Nanobody design against a DUF2281 domain-containing protein from Dyella

Target sequence: MDQDALYTKAVRLREILNDLSPSSEAAQTLLAAIGPLLERAISREVSAPLERHMPGGHMVWVEESLRDFPELEEAYAQFQNEILGGR

Starting nanobody, numbered sequentially like the target: QVQLVESGGGLVQAGGSLRLSCAASGRTSSIDIMGWFRQAPGKERESVAAIDVDDGSAHYADSVKGRFTISRDNSKNTVYLQMNSLKPEDTAVYYCAARSRDNTRGPRSVDYWGQGTQVTVSS

Predicted starting complex, target first:
């Protein structure tokens, strides 16, 4: 797990979620679920890969409206891959 | 590695209720999300409900909110879909789905599917 890459990917995901939240209740809900983890990553407080999956994954499975935002799906996947140990 | 078996489908009158079950077996320790999808004739498969295996939180498609409830029995690796106030438009094959925490194919990908169970809601 690369702390600089984790930081960059966390900032990018938070930016996208913040940009979408005024017009997307689904993005607001996802941001509420994952926001604490994003803040930990941005503060460089995640010292080891997560042993469990990221919060909010089941929301992404169900929220069809999020399919309209491919940048969000990409940023989510990149952050997820990094925080699980760079797979 | 993981097998999912659905049961509980059938024919029911509009306004009625059904409870679907999905039993998971095999190497289930890596499963982090379970859920239900459905596919009506001539339509794409769509998500219905999903549950986070760790904290038990659930999320629902807009079309079923307030009528369907997903739940999980941790001791049996089984999820349920309680379907109330059923409508003819709920008619579909319902599929159980599961995701491994090791999945890196994308946030919407599914690792394991069940065979499906038919739900038919008559007027």
């Amino acid at each position: 797990m690369d702390q600089d890459a984790l930081y960059t990917k966390a900032v990018r995901l938070r930016e996208i979620l913040n940009d979408l939240s005024p017009s997307s209740e689904a993005a607001q809900t996802l941001l509420a679920a994952i926001g604490p983890l994003l803040e930990r990553a941005i503060s460089r407080e995640v010292s080891a890969p997560l042993e469990r999956h990221m919060p909010g994954g089941h929301m992404v499975w169900v929220e069809e409206s999020l399919r309209d935002f491919p940048e969000l799906e990409e940023a989510y996947a990149q952050f997820q891959n990094e925080i699980l140990g760079g797979r | 590695q993981v097998q999912l078996v659905e049961s509980g489908g059938g024919l029911v009158q509009a306004g009625g209720s059904l409870r679907l079950s999905c039993a998971a077996s095999g190497r289930t320790s890596s499963i982090d999300i379970m859920g239900w999808f459905r596919q009506a004739p001539g339509k794409e498969r769509e998500s219905v409900a999903a549950i986070d295996v760790d904290d038990g939180s659930a999320h629902y498609a807009d079309s079923v909110k307030g009528r369907f409830t997903i739940s999980r029995d941790n001791s049996k690796n089984t999820v349920y879909l309680q379907m109330n106030s059923l409508k003819p438009e709920d008619t579909a094959v319902y599929y159980c789905a599961a995701r491994s925490r090791d999945n890196t194919r994308g946030p919407r990908s599914v690792d394991y599917w069940g065979q499906g169970t038919q739900v038919t809601v008559s007027s």

All structures and binding outcomes here are computed predictions, not measurements.

Step 1, His59→Leu + Val110→Met, is predicted to be very harmful. In the baseline, the starting nanobody, CDR2's His59 lies against target Met59, Val62 and Glu63 and hydrogen-bonds to Glu63, while CDR3's Val110 touches target Trp61. Leucine cannot make that bond and methionine needs more room, but the variant has no reliable pose to show which matters.

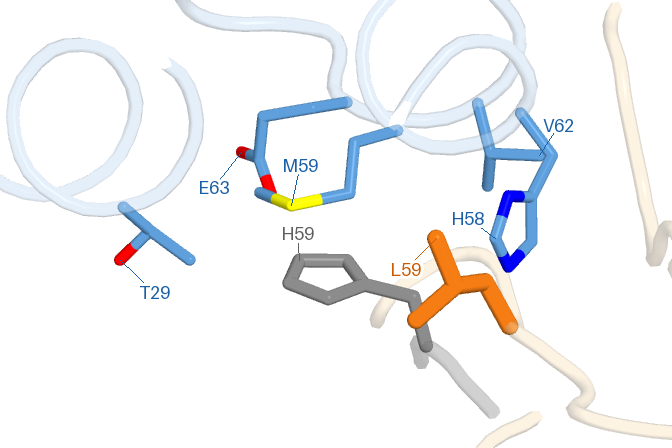
His59→Leu near target Met59, Val62 and Glu63, with the old side chain gray, the new one orange and target residues blue. Dashes in these pictures mark polar contacts in a single prediction; some don't hold up in repeat predictions, and the text doesn't count them.

With Asp52→Gln + Ala97→Ile in step 2, the modelled interface deteriorates sharply. Asp52 in CDR2 normally hydrogen-bonds to target His53 and rests against His58, and Ala97 in CDR3 meets target Trp61. Both replacements are larger, so crowding is plausible, though no dependable pose emerges to confirm it.

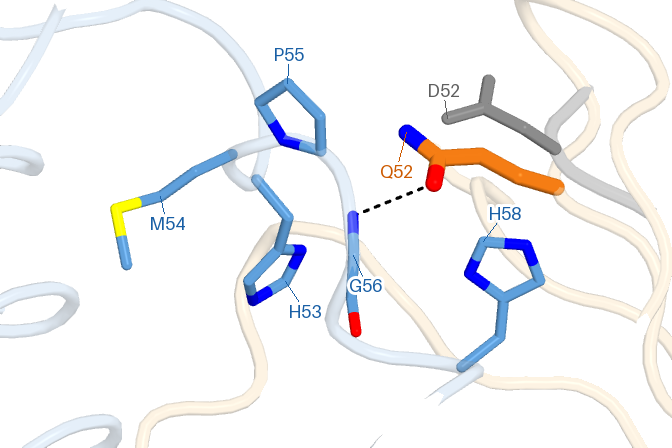
Asp52→Gln near target His53 and His58.

Step 3, Ala50→Gln + His59→Trp, is predicted to destabilize the complex severely, again leaving the pose uncertain. Ala50 in CDR2 sits against target His58, where glutamine may not fit, and tryptophan may be unable to reproduce the bond from binder His59 to target Glu63. Neither replacement is tested alone.

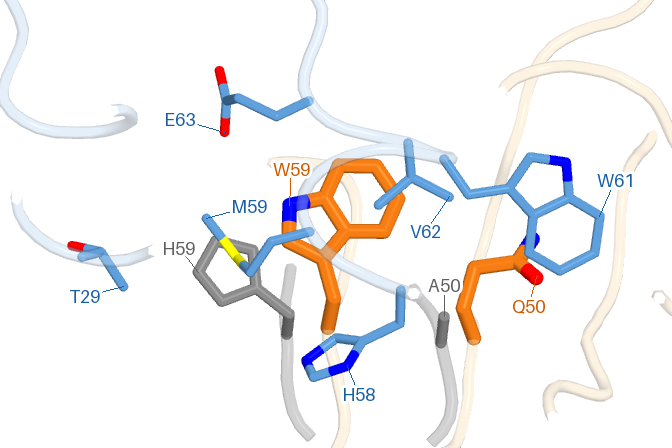
His59→Trp + Ala50→Gln near target His58, Met59, Val62 and Glu63.

In step 4, Asp54→Phe + Arg108→Lys is predicted to be harmless. CDR2 position 54 trades a salt bridge with target Arg52 for contact with His53. In CDR3, lysine keeps Arg108's salt bridge to target Glu73 but loses its hydrogen bonds to the backbone of Val60 and Glu63. The lost interactions appear dispensable or compensated, and the baseline stays.

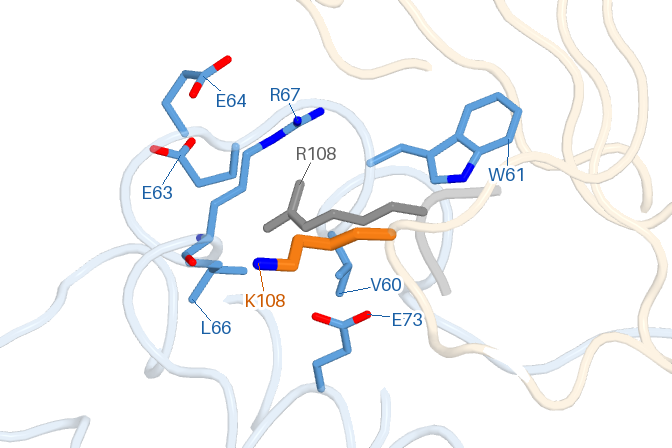
Arg108→Lys near target Val60, Glu63, Arg67 and Glu73.

Step 5 makes Asp102→Tyr + Ser109→Trp, both in CDR3, and predicted binding is essentially unchanged. Position 102 only grazes target Arg87 with either side chain. Position 109 hydrogen-bonds to target Trp61 through its backbone, which tryptophan does as well as serine, and the new ring finds no partner.

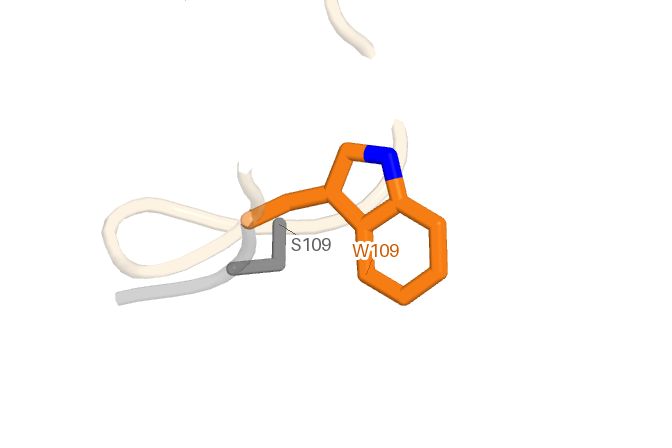
Ser109→Trp, with no target residue close enough to be drawn.

The modelled interface is no better or worse after step 6, Ser57→Tyr + Ala58→Gly in CDR2. Ser57's hydrogen bond to target His58 gives way to one from the tyrosine's backbone, and binder position 58 remains at the fringe. Small packing gains and losses nearby seem to cancel.

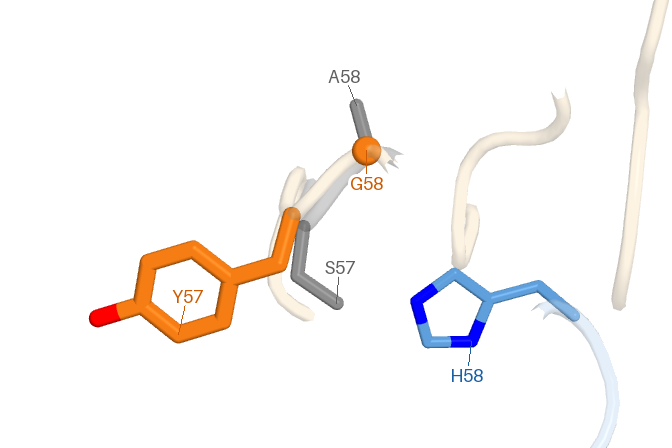
Ser57→Tyr + Ala58→Gly beside target His58.

Step 7, Ile33→Leu + Pro107→Phe, is predicted to be neutral. Leucine in CDR1 keeps isoleucine's contacts with target Gly57, His58 and Trp61 and adds His53. Phenylalanine in CDR3 keeps proline's contacts with target Val60, Glu73 and Tyr76 and reaches Leu66 and Leu72. This largely hydrophobic patch can hold a ring, yet the pair gains nothing overall, perhaps because binder Asp52 and Ser57 lose interactions with target His58.

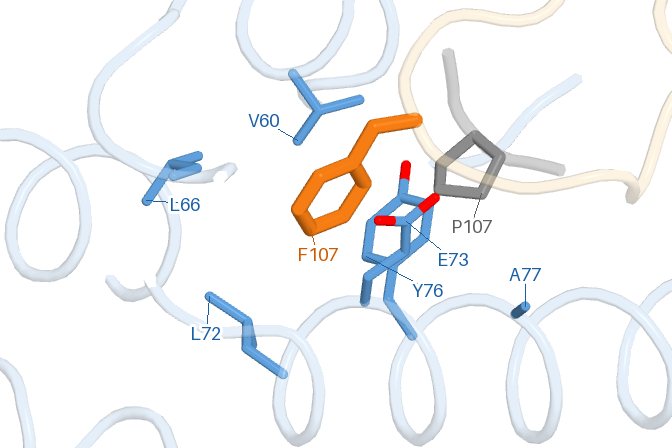
Pro107→Phe among target Val60, Leu66, Leu72, Glu73 and Tyr76.

Ala58→Leu + Ala98→Ile, in step 8, has little predicted effect. These CDR2 and CDR3 positions only skim target His58 and Trp61, respectively, before and after. Framework Ser47 loses its hydrogen bonds to target Glu64 and the backbone of Trp61 and Val62, which suggests they are not essential.

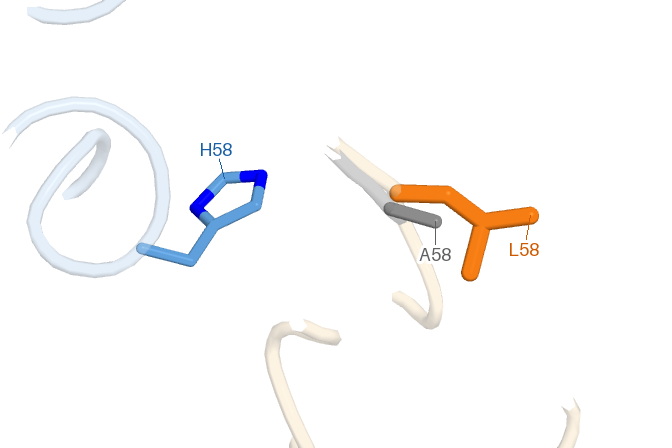
Ala58→Leu beside target His58.

For step 9, Asp102→Glu + Val110→Ala, the prediction is again level with the baseline. Glu102 has no lasting contact with the target, while Ala110 still touches target Trp61. A smaller nonpolar side chain apparently suffices there.

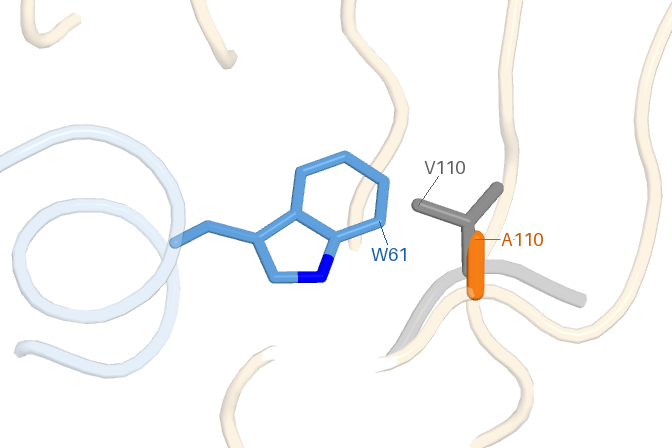
Val110→Ala beside target Trp61.

Step 10, Asp32→Tyr + Asp102→Tyr, is predicted to be harmless. In CDR1, Tyr32 gives up aspartate's hydrogen bond to target His53 but still leans on that residue, so simple contact may be enough. Tyr102 makes no persistent contact.

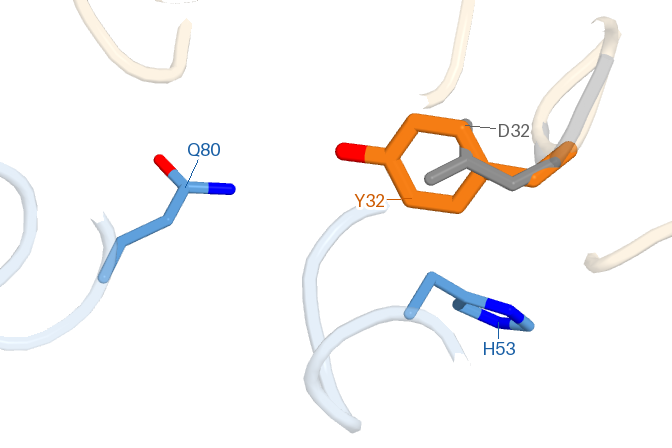
Asp32→Tyr near target His53 and Gln80.

Step 11 combines Asp32→Tyr + Val110→Ala, and the modelled interface holds steady. Tyr32 stays against target His53 and Ala110 against target Trp61. A few other contacts loosen, and binder Asp62 comes near the like-charged target Glu63, with no evident net cost.

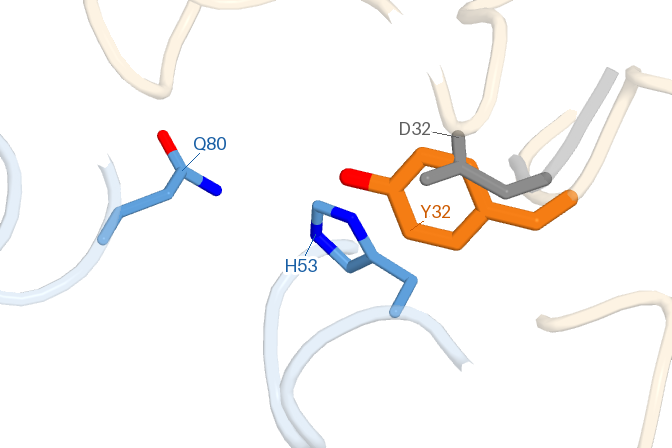
Asp32→Tyr near target His53 and Gln80.

In step 12, Ile51→Asp + Ser109→Arg is predicted neither to stabilize nor to destabilize the complex. CDR2 position 51 hardly reaches target His58 in either form. Arg109 retains the backbone bond to target Trp61 without engaging its side chain, so neither new charge finds a partner. The starting nanobody remains the baseline.

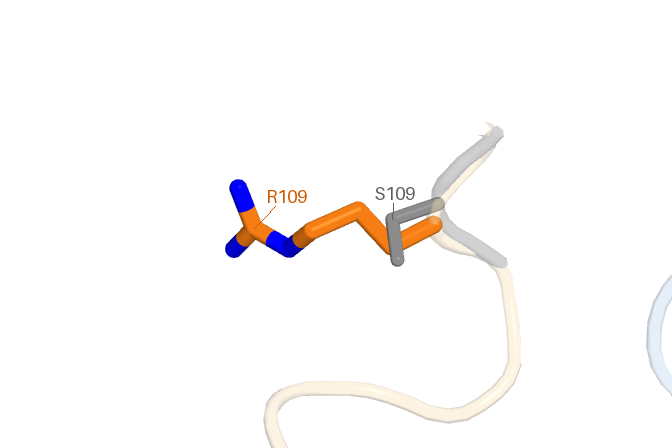
Ser109→Arg, with no target residue close enough to be drawn.

Step 13, Arg101→Ile + Arg105→Phe in CDR3, is predicted to bind much more tightly. Arg101 offered a hydrogen bond to the backbone of target Glu51, whereas isoleucine nestles against target Arg52 and His53 and bonds to His53 through its own backbone. Closer packing and the removal of positive charge near Arg52 may both help. Position 105 has no stable contact before or after, although an indirect contribution cannot be excluded. This variant becomes the baseline.

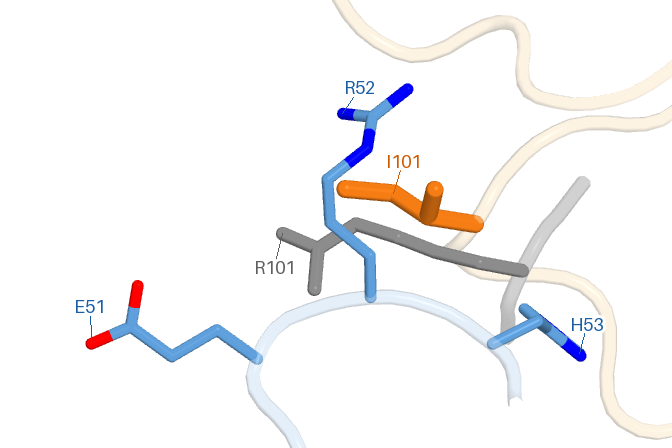
Arg101→Ile near target Glu51, Arg52 and His53.

With Asp32→Tyr + Arg108→Glu in step 14, the modelled interface improves. Tyr32 contacts target His53, as aspartate does in the baseline. Glu108 loses arginine's salt bridge to target Glu73 and its bonds to the backbone of Val60 and Glu63, but gains a backbone bond to Trp61 and lies against Arg67. Repulsion from Arg67 is thus exchanged for repulsion from Glu73, apparently a favorable trade. Tyr32 appeared in neutral pairs earlier, which points toward Glu108 without isolating it. Both are carried into the new baseline.

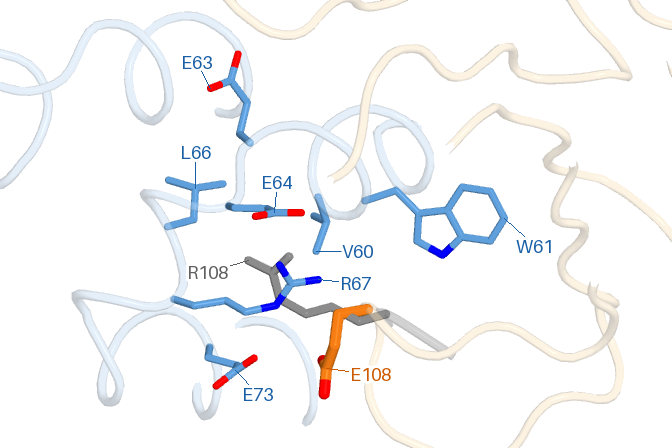
Arg108→Glu near target Trp61, Arg67 and Glu73.

Step 15, Tyr32→Ser + Met34→Phe in CDR1, is predicted to bind more weakly. Serine still touches target His53, and position 34 still only brushes target Trp61, so the contacts do not explain the decline. A smaller surface at 32 or strain from the ring at 34 could be responsible. The baseline is kept.

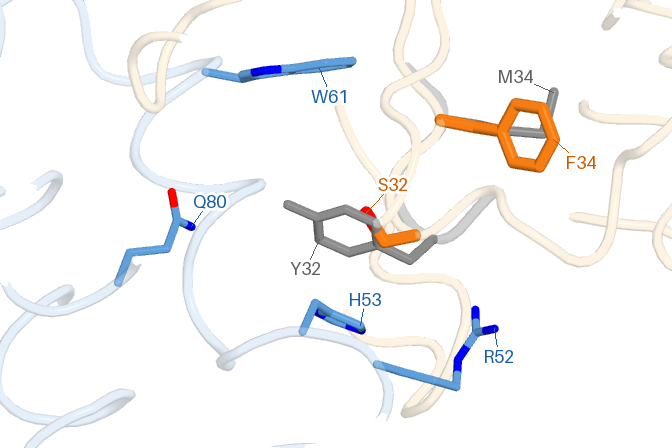
Tyr32→Ser + Met34→Phe near target His53 and Trp61.

Gly35→Ile + Val110→Thr, in step 16, is predicted to destabilize the complex strongly. Gly35 in CDR1 has only marginal contact with target Trp61, whereas isoleucine presses against it. The pose shifts, and binder Ile33, Ala97 and Thr110 all lose touch with Trp61. The likely reading is that isoleucine takes space the tryptophan needs, though the more polar threonine may contribute. New hydrogen bonds to target Arg67 and Gln80 do not make up the loss.

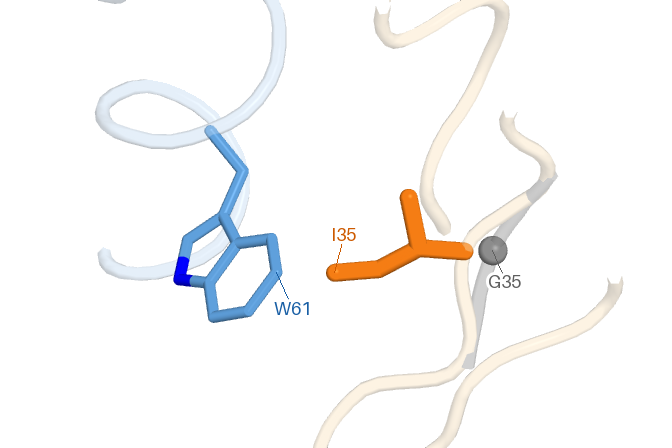
Gly35→Ile beside target Trp61, with the old binder laid onto the new pose.

Step 17, Ala98→Val + Ser109→Leu, is predicted to be very harmful. Val98 stays peripheral, while Leu109 exchanges serine's backbone bond to target Trp61 for nonpolar contact. Binder His59 comes away from target Val62 and Glu63, and binder Pro107 from target Val60. Larger residues were tolerated at both positions in the starting nanobody, so bulk alone is a poor explanation. The loop may have been rearranged in this newer baseline.

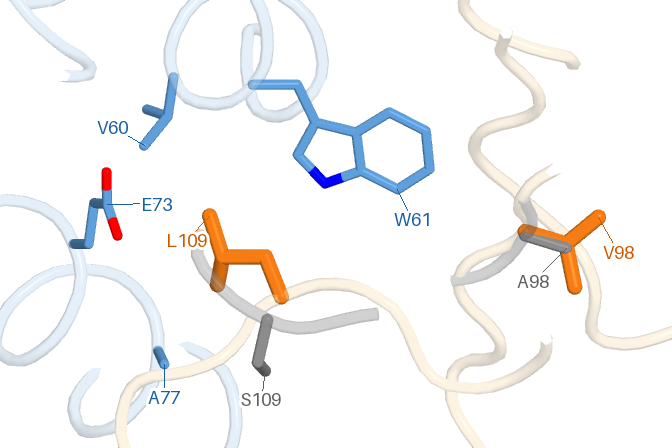
Ser109→Leu + Ala98→Val near target Val60, Trp61 and Glu73, with the old binder laid onto the new pose.

After Tyr32→Gln + Ile33→Arg in step 18, the modelled interface deteriorates severely, and no trustworthy pose is found. Tyr32 had covered target His53, and Ile33 had fitted against target Gly57, His58 and Trp61. Leucine was tolerated at 33, but a long, charged arginine probably suits this snug site poorly. The glutamine's share is unknown.

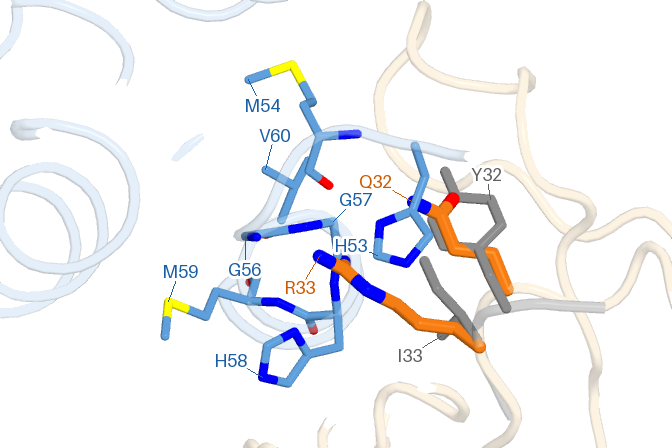
Ile33→Arg + Tyr32→Gln near target His53, Gly57 and His58, with the variant laid onto the earlier design's pose.

Step 19, Pro107→Phe + Ser109→Glu, is predicted to stabilize the complex. Where proline touched target Val60, Tyr76 and Ala77, phenylalanine spans Val60, Leu66, Arg67, Leu72, Glu73 and Tyr76 and makes a backbone bond to Arg67. Glu109 gives up the backbone bond to target Trp61 for a salt bridge with Arg67, despite lying near Glu73. Binder Glu108 moves away from that acid and settles against target Gly57 and Val60. Since Phe107 brought no net gain in step 7, the benefit may depend on its acidic neighbors. Both replacements are kept.

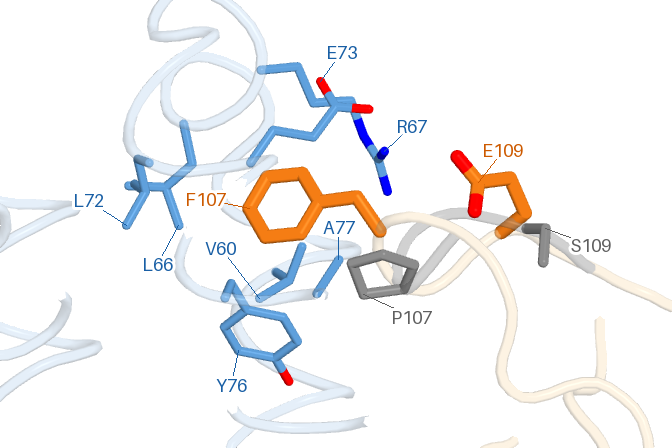
Pro107→Phe + Ser109→Glu among target Val60, Leu66, Arg67, Leu72, Glu73 and Tyr76.

This last baseline is the best design overall, carrying Asp32→Tyr + Arg101→Ile + Arg105→Phe + Pro107→Phe + Arg108→Glu + Ser109→Glu. Its interface is modelled with confidence, and it is predicted to bind much more tightly than the start.

Final sequence: QVQLVESGGGLVQAGGSLRLSCAASGRTSSIYIMGWFRQAPGKERESVAAIDVDDGSAHYADSVKGRFTISRDNSKNTVYLQMNSLKPEDTAVYYCAARSIDNTFGFEEVDYWGQGTQVTVSS

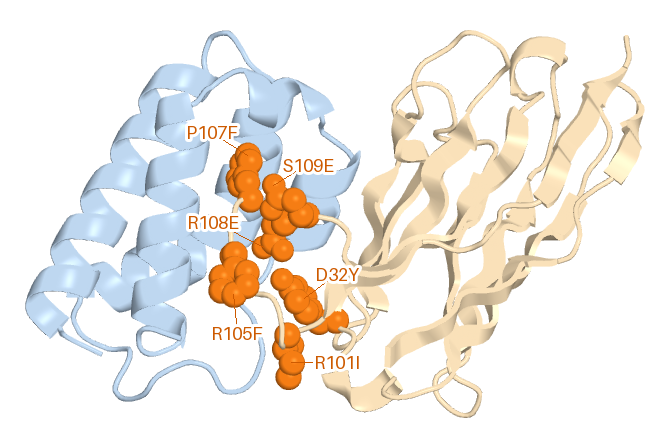
The whole final complex, with the target pale blue, the binder pale orange and side chains that differ from the start as orange spheres.

The predictions favor a binder that cradles target Trp61 and His58 with a close-fitting, mostly nonpolar surface. Binder Ile33, Phe37, Ala50, Ala97, Arg99 and Val110 supply it, with Gly35 leaving room. Leucine at 33 and alanine at 110 are tolerated. Alongside, binder Asp52 meets target His58, and binder His59 hydrogen-bonds to target Glu63.

At target Arg52 and His53, the favored design has an aliphatic side chain at binder 101 and tyrosine at 32. Against target Val60, Leu66, Leu72 and Tyr76 it places an aromatic ring at 107, followed by glutamates: Glu108 hydrogen-bonds to target Tyr76 and Gln80, and Glu109 pairs with target Arg67. Phe105 comes with these changes but has no clear contact role.

The predictions argue against extra bulk at binder 35, 50, 52 or 97, a charge at 33, replacement of His59, and leucine at 109, while changes at the peripheral positions 51, 58 and 102 offer little. Because every replacement was made in a pair, these preferences for individual positions remain inferences.